Engineer: How does the starting nanobody sit on its target, the RNA-binding protein YhbY?
Target sequence: MLNSKQRAYLMKMASSISPIFQIGKSSLTSEIIEAVDAALEKRELIKISVLKNCADDPKELSEMIAERTRSQVVQVIGKKIVLFRVSKKKPVIELPKT
Starting design: QVQLQESGGGLVQPGGSLRLSCAASGSVSSIFSMGWYRQAPGKQREQVATIYSTGVTNYADSVKGRFTISRDNAKNTVYLQMNSLKPEDTAVYYCNANTETGRYGLEPSWGQGTQVTVSS

Analyst: Every structure and outcome here is computed rather than measured. Numbering runs sequentially along each chain, without an antibody scheme. The binder's CDR1 and CDR2 cover the target's Ile20 to Gln22 stretch and the helix bearing Glu31 and Ile32. CDR3 lies against the target's Ile17, Ser18 and Lys42 to Leu45. Binder Asn58, Asp61 and Lys64 add hydrogen bonds around target Ser26 and Ser27. Mutations are always in the binder.

Engineer: What does p.Phe32Val + p.Leu106Lys do? Both original residues touch target Ile20, and Phe32 also meets Phe21.

Analyst: The modelled interface deteriorates sharply, leaving no reliable pose. Shrinking one hydrophobic side chain and charging the other probably spoils the cover over Ile20, though their effects can't be separated.

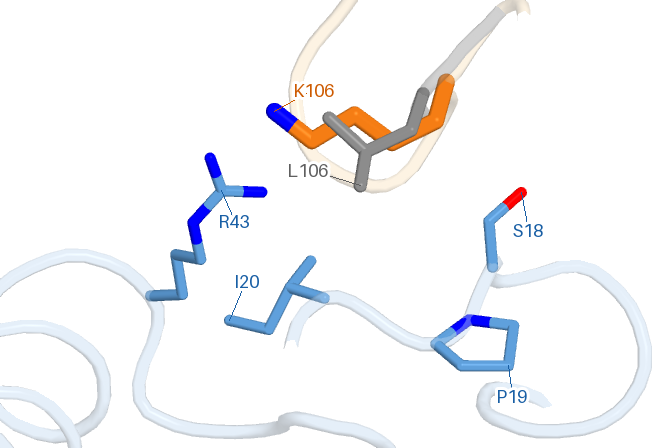
p.Leu106Lys overlaid on the earlier pose near target Ile20, with the old side chain gray, the new one orange and target residues blue. Here and below, any dashes link polar atoms that lie close in one sampled model; a bond that most other predictions lack is treated as absent in the text.

Engineer: And p.Phe32Trp, at that same CDR1 contact with Ile20 and Phe21?

Analyst: It outperforms in silico and becomes the baseline. Trp32 keeps both contacts and hydrogen-bonds to the Ile20 backbone, so the indole seems to supply both a broad surface and a donor. Binder Leu106 also engages target Ser18, while binder Glu100 loses its salt bridge to Lys42.

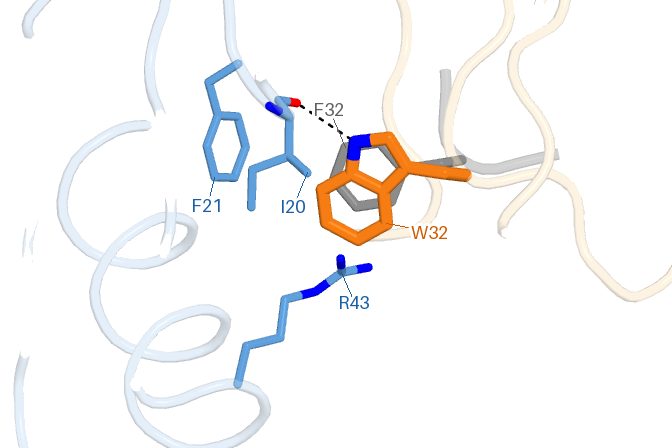
p.Phe32Trp beside target Ile20 and Phe21.

Engineer: In CDR3, Arg103 hydrogen-bonds to target Lys42 and Arg43 and touches Val92. What about p.Arg103Leu?

Analyst: Computed binding goes up, and Leu103 joins the baseline. It rests against Lys42 and Arg43, and binder Tyr104 now reaches target Met13. Leucine probably suits the greasy stems of those basic residues without adding positive charge beside them.

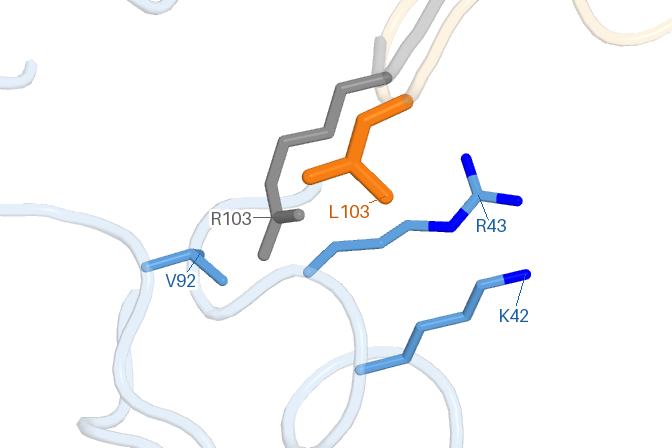
p.Arg103Leu with target Lys42, Arg43 and Val92.

Engineer: Tyr52 in CDR2 lies against target Phe21 and hydrogen-bonds to the Gln22 backbone. How does p.Tyr52Val fare?

Analyst: It is expected to be a much weaker binder, with no dependable placement. Valine has neither the ring nor the hydroxyl that appear to anchor this loop.

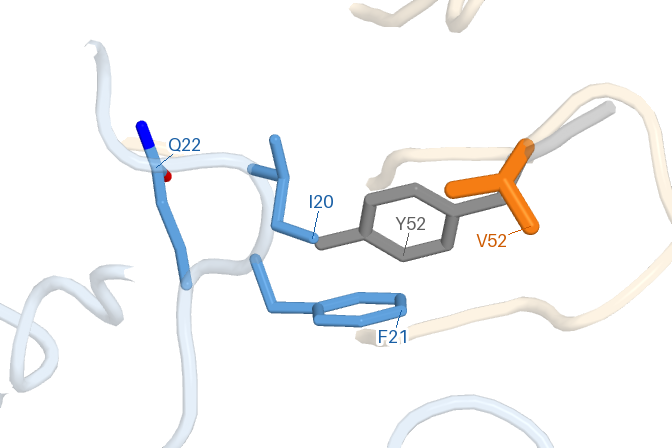
p.Tyr52Val overlaid on the earlier pose near target Phe21 and Gln22.

Engineer: Take p.Val56Ile + p.Tyr104His. Val56 touches target Glu31 and Ile32. Tyr104 touches Met13, Ile17, Arg43 and Leu45, with hydrogen bonds to the Ser18 and Arg43 backbones.

Analyst: The pair underperforms in silico. Ile56 keeps valine's contacts. His104 bonds to the Arg43 and Leu45 backbones, but packs only against Ile17 and loses the Ser18 bond. Binder Lys64 also releases target Ser26. Either mutation could be responsible.

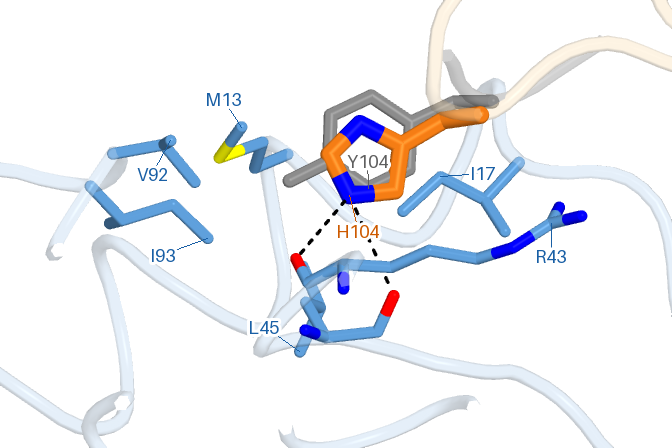
p.Tyr104His among target Met13, Ile17, Arg43 and Leu45.

Engineer: Trp32 covers target Ile20 and Phe21 and bonds to the Ile20 backbone. What happens with p.Trp32His?

Analyst: Computed binding goes down steeply. His32 keeps the hydrogen bond but loses both packing contacts, suggesting that a donor needs hydrophobic bulk to go with it.

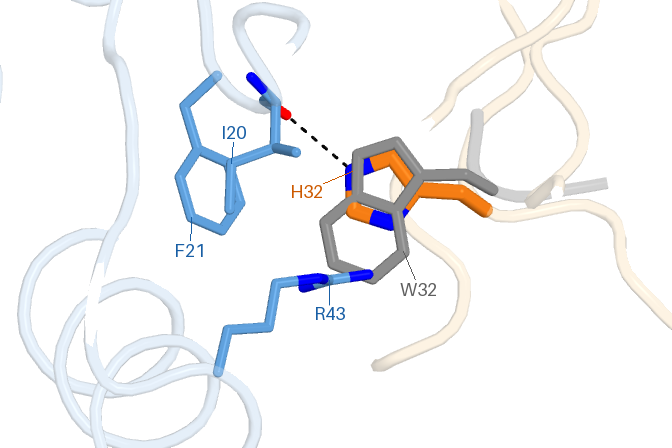
p.Trp32His beside target Ile20 and Phe21.

Engineer: And p.Leu103Asp, where leucine leans on target Lys42 and Arg43?

Analyst: The modelled interface deteriorates badly. Asp103 makes only a hydrogen bond from its backbone to Arg43. Despite the opposite charges, no salt bridge forms, so it apparently gives up packing for little return.

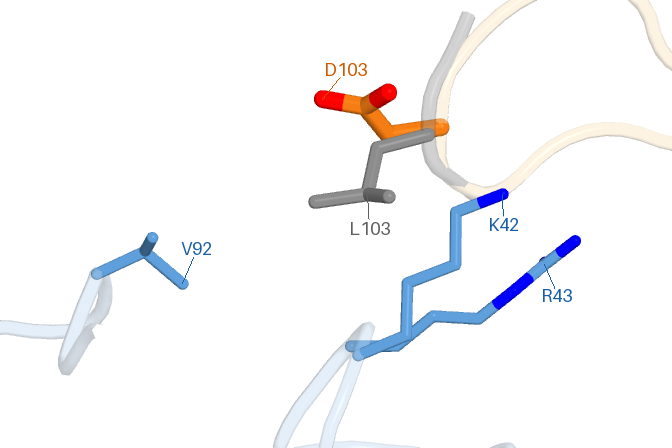
p.Leu103Asp with target Lys42, Arg43 and Val92.

Engineer: What about p.Tyr52Asn + p.Tyr104His? One tyrosine holds target Phe21 and Gln22, the other the patch around Ile17 and Leu45.

Analyst: This underperforms heavily in silico and finds no convincing pose. Losing the ring at 52 is a plausible cause, given the valine result, but the trial doesn't isolate it.

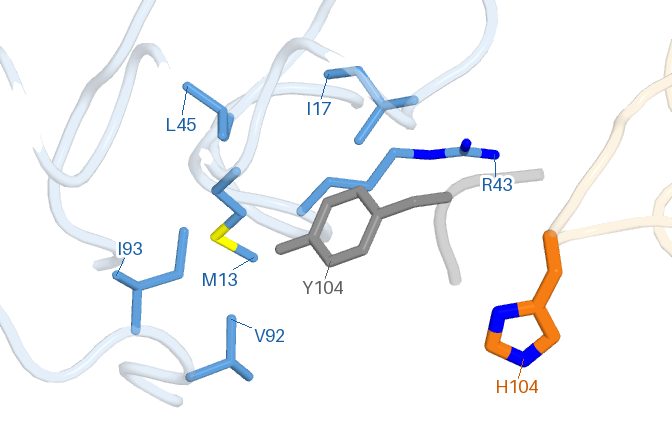
p.Tyr104His overlaid on the earlier pose near target Ile17, Arg43 and Leu45.

Engineer: How about p.Tyr104His + p.Gly105Asn? Tyr104 sits in that same patch, and Gly105 only grazes target Ser18.

Analyst: The modelled interface improves, and both mutations enter the baseline. His104 packs against Ile17 and Leu45 and bonds to the backbones of Ser18, Arg43 and Leu45. Asn105 adds a bond to the Ser16 backbone, and binder Leu103 reaches Val92. The richer hydrogen bonding may explain the gain, but neither mutation appears alone, so the credit stays with the pair.

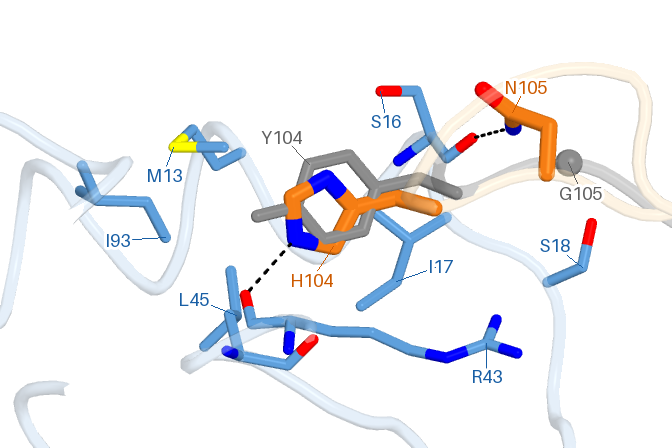
p.Tyr104His + p.Gly105Asn with target Ser16, Ile17, Ser18, Arg43 and Leu45.

Engineer: Thr54 in CDR2 just brushes target Ala35. What does p.Thr54Val do?

Analyst: Computed binding is essentially unchanged, so the baseline keeps threonine. The similarly sized valine is just as far out at the rim, where the hydroxyl seems to matter little.

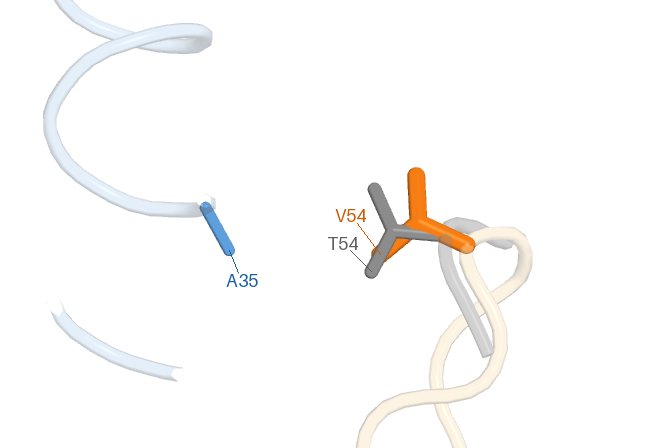
p.Thr54Val near target Ala35.

Engineer: And p.Asn105Glu, replacing the residue bonded to the target's Ser16 backbone?

Analyst: That is expected to be a far weaker binder. The pose shifts, Glu105 only skims target Lys42 and Lys90, and binder Glu46 loses a hydrogen bond the baseline makes to target Asn53. Unlike an amide, a carboxylate cannot donate to a backbone carbonyl, which may be why Ser16 is released.

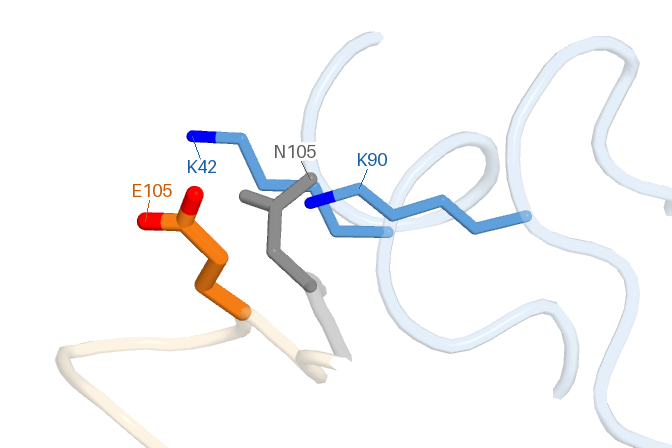
p.Asn105Glu near target Lys42 and Lys90, with the old binder overlaid on the new pose.

Engineer: Tyr52 still holds target Phe21 and Gln22. How does p.Tyr52Val fare on the present baseline?

Analyst: It underperforms severely in silico, again without a reliable pose. The revised CDR3 apparently cannot compensate for the missing tyrosine.

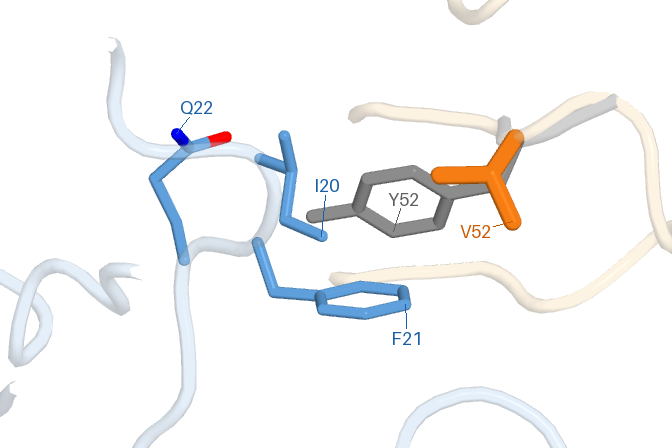
p.Tyr52Val overlaid on the earlier pose near target Ile20, Phe21 and Gln22.

Engineer: What about p.Trp32Tyr, at the tryptophan spanning target Ile20 and Phe21?

Analyst: Computed binding goes down. Tyr32 keeps the packing and backbone bond at Ile20 but loses Phe21. In the framework, binder Gln47 gains target Leu51 while Glu46 loses Asn53. A single ring seems less able to combine the bond with full coverage.

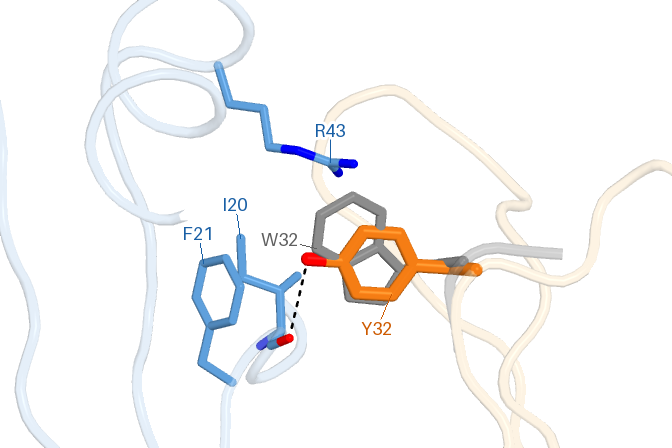
p.Trp32Tyr beside target Ile20 and Phe21.

Engineer: In this baseline, Glu100 in CDR3 forms salt bridges with both target Lys42 and Arg43. And p.Glu100Asp?

Analyst: The modelled interface deteriorates greatly. Asp100 bridges only Arg43, and binder His104 and Leu106 both lose their backbone bonds to Ser18. The charge is the same, so reach is the likely issue: the shorter side chain may pull the loop out of position.

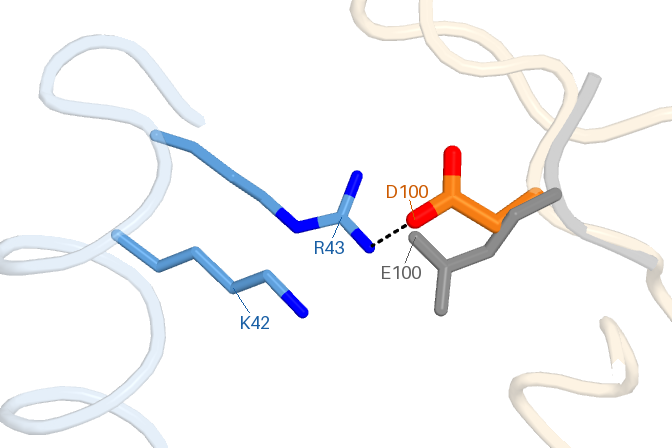
p.Glu100Asp with target Lys42 and Arg43.

Engineer: Consider p.Val56Ile + p.Glu100Tyr, changing the contact with target Glu31 and Ile32 along with those salt bridges.

Analyst: The result is expected to be a much weaker binder, and no pose is trustworthy. Removing the acid opposite two basic residues is a likely cause, although Ile56 may contribute.

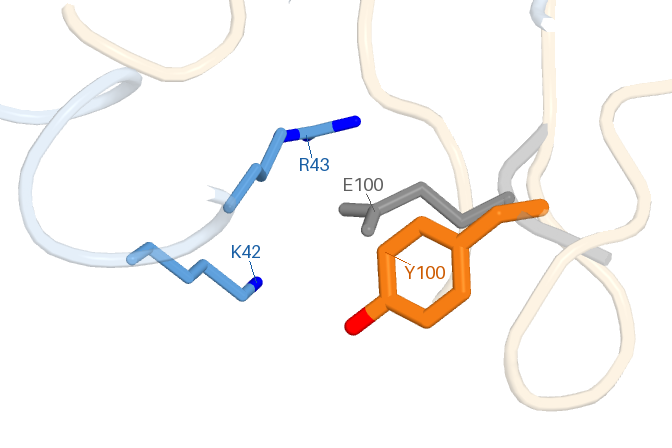
p.Glu100Tyr overlaid on the earlier pose near target Lys42 and Arg43.

Engineer: What does p.Tyr52Gly do to the contact with target Phe21 and Gln22?

Analyst: Computed binding goes down drastically, with no settled pose. Glycine leaves nothing to cover Phe21 and may also loosen the loop.

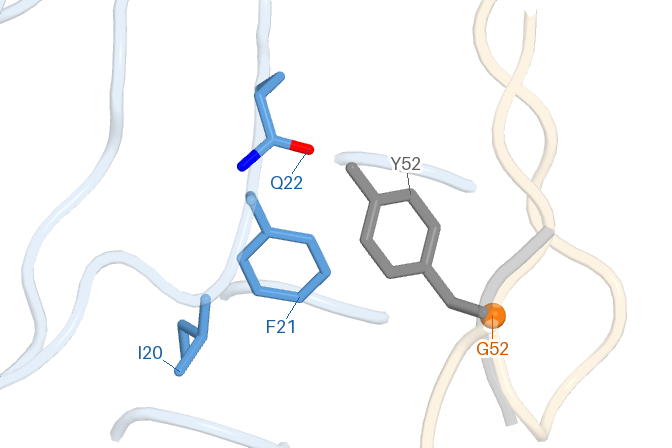
p.Tyr52Gly overlaid on the earlier pose near target Phe21 and Gln22.

Engineer: And p.Tyr52Val + p.Thr54Val, combining that position with the light touch on target Ala35?

Analyst: The combination underperforms by a wide margin in silico and lacks a credible pose. Val54 alone is neutral and Val52 alone is this damaging, so the lost tyrosine probably accounts for it.

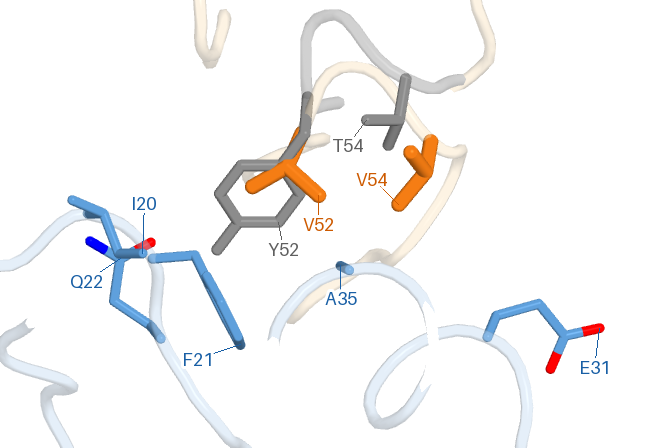
p.Tyr52Val + p.Thr54Val overlaid on the earlier pose near target Phe21, Gln22 and Ala35.

Engineer: How about p.Tyr52Val + p.Val56Ile, at the contacts with target Phe21 and Gln22, and with Glu31 and Ile32?

Analyst: The modelled interface deteriorates sharply. Val52 touches Phe21 without the Gln22 bond, and Ile56 meets Ala35 instead of its former partners. Binder Glu46, Asp61 and Asn105 lose hydrogen bonds too. Extra bulk at 56 does not appear to replace the tyrosine.

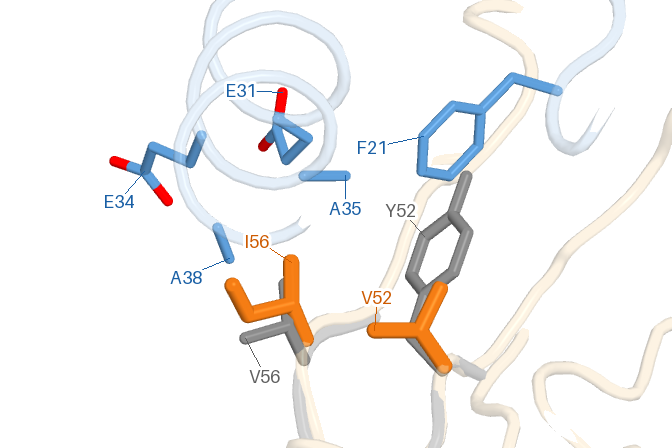
p.Tyr52Val + p.Val56Ile near target Phe21, Glu31 and Ala35, with the old binder overlaid on the new pose.

Engineer: What about p.Tyr52Phe, where tyrosine meets target Phe21 and the Gln22 backbone?

Analyst: It is expected to be a weaker binder, though the drop is smaller than with valine or glycine. Phe52 keeps Phe21 but loses the Gln22 bond, while binder Gln47 gains Leu51 and Glu46 loses Asn53. This suggests that the ring secures the pose and the hydroxyl adds to it.

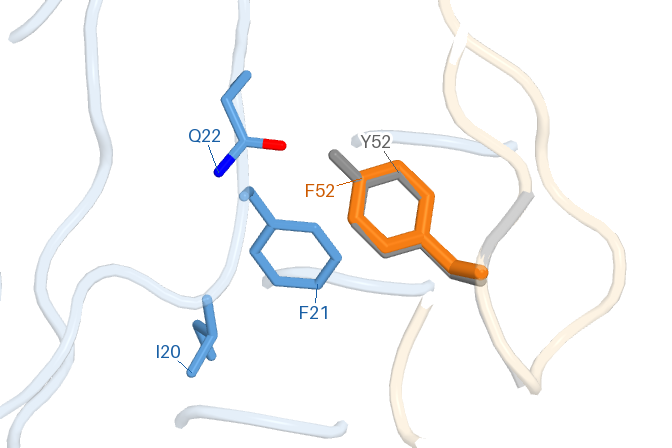
p.Tyr52Phe beside target Phe21 and Gln22.

Engineer: Which design comes out best overall?

Analyst: The one carrying p.Phe32Trp + p.Arg103Leu + p.Tyr104His + p.Gly105Asn. It far outperforms the start in silico, with a confidently predicted interface.
Final design: QVQLQESGGGLVQPGGSLRLSCAASGSVSSIWSMGWYRQAPGKQREQVATIYSTGVTNYADSVKGRFTISRDNAKNTVYLQMNSLKPEDTAVYYCNANTETGLHNLEPSWGQGTQVTVSS

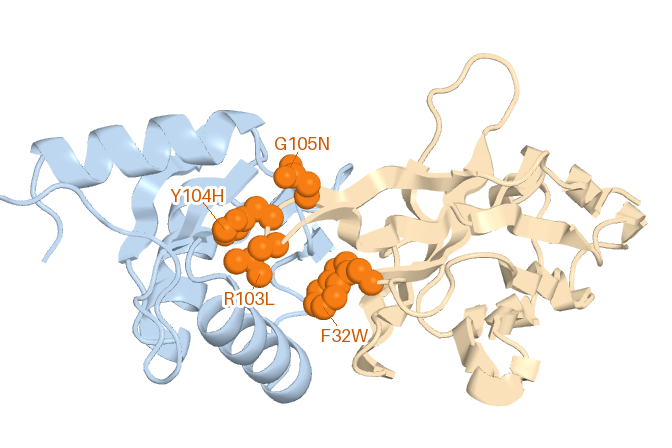
The final complex, with the target pale blue, the binder pale orange and the side chains that differ from the start as orange spheres.

Engineer: So what does this target want from a binder?

Analyst: The predictions favor large aromatics that can also hydrogen-bond along the target's Ile20 to Gln22 stretch, namely tryptophan at binder position 32 and tyrosine at 52. Opposite target Lys42 and Arg43, they favor glutamate's reach at 100 and leucine's hydrophobic surface at 103. Histidine at 104 and asparagine at 105 are favored together, bonding to exposed target backbone. Val56 and Leu106 supply hydrophobic contacts, though neither is tested alone, and position 54 accepts threonine or valine. The predictions argue against smaller side chains at 32 or 52, a shorter acid at 100, and aspartate at 103 or glutamate at 105, however inviting the nearby positive charges look.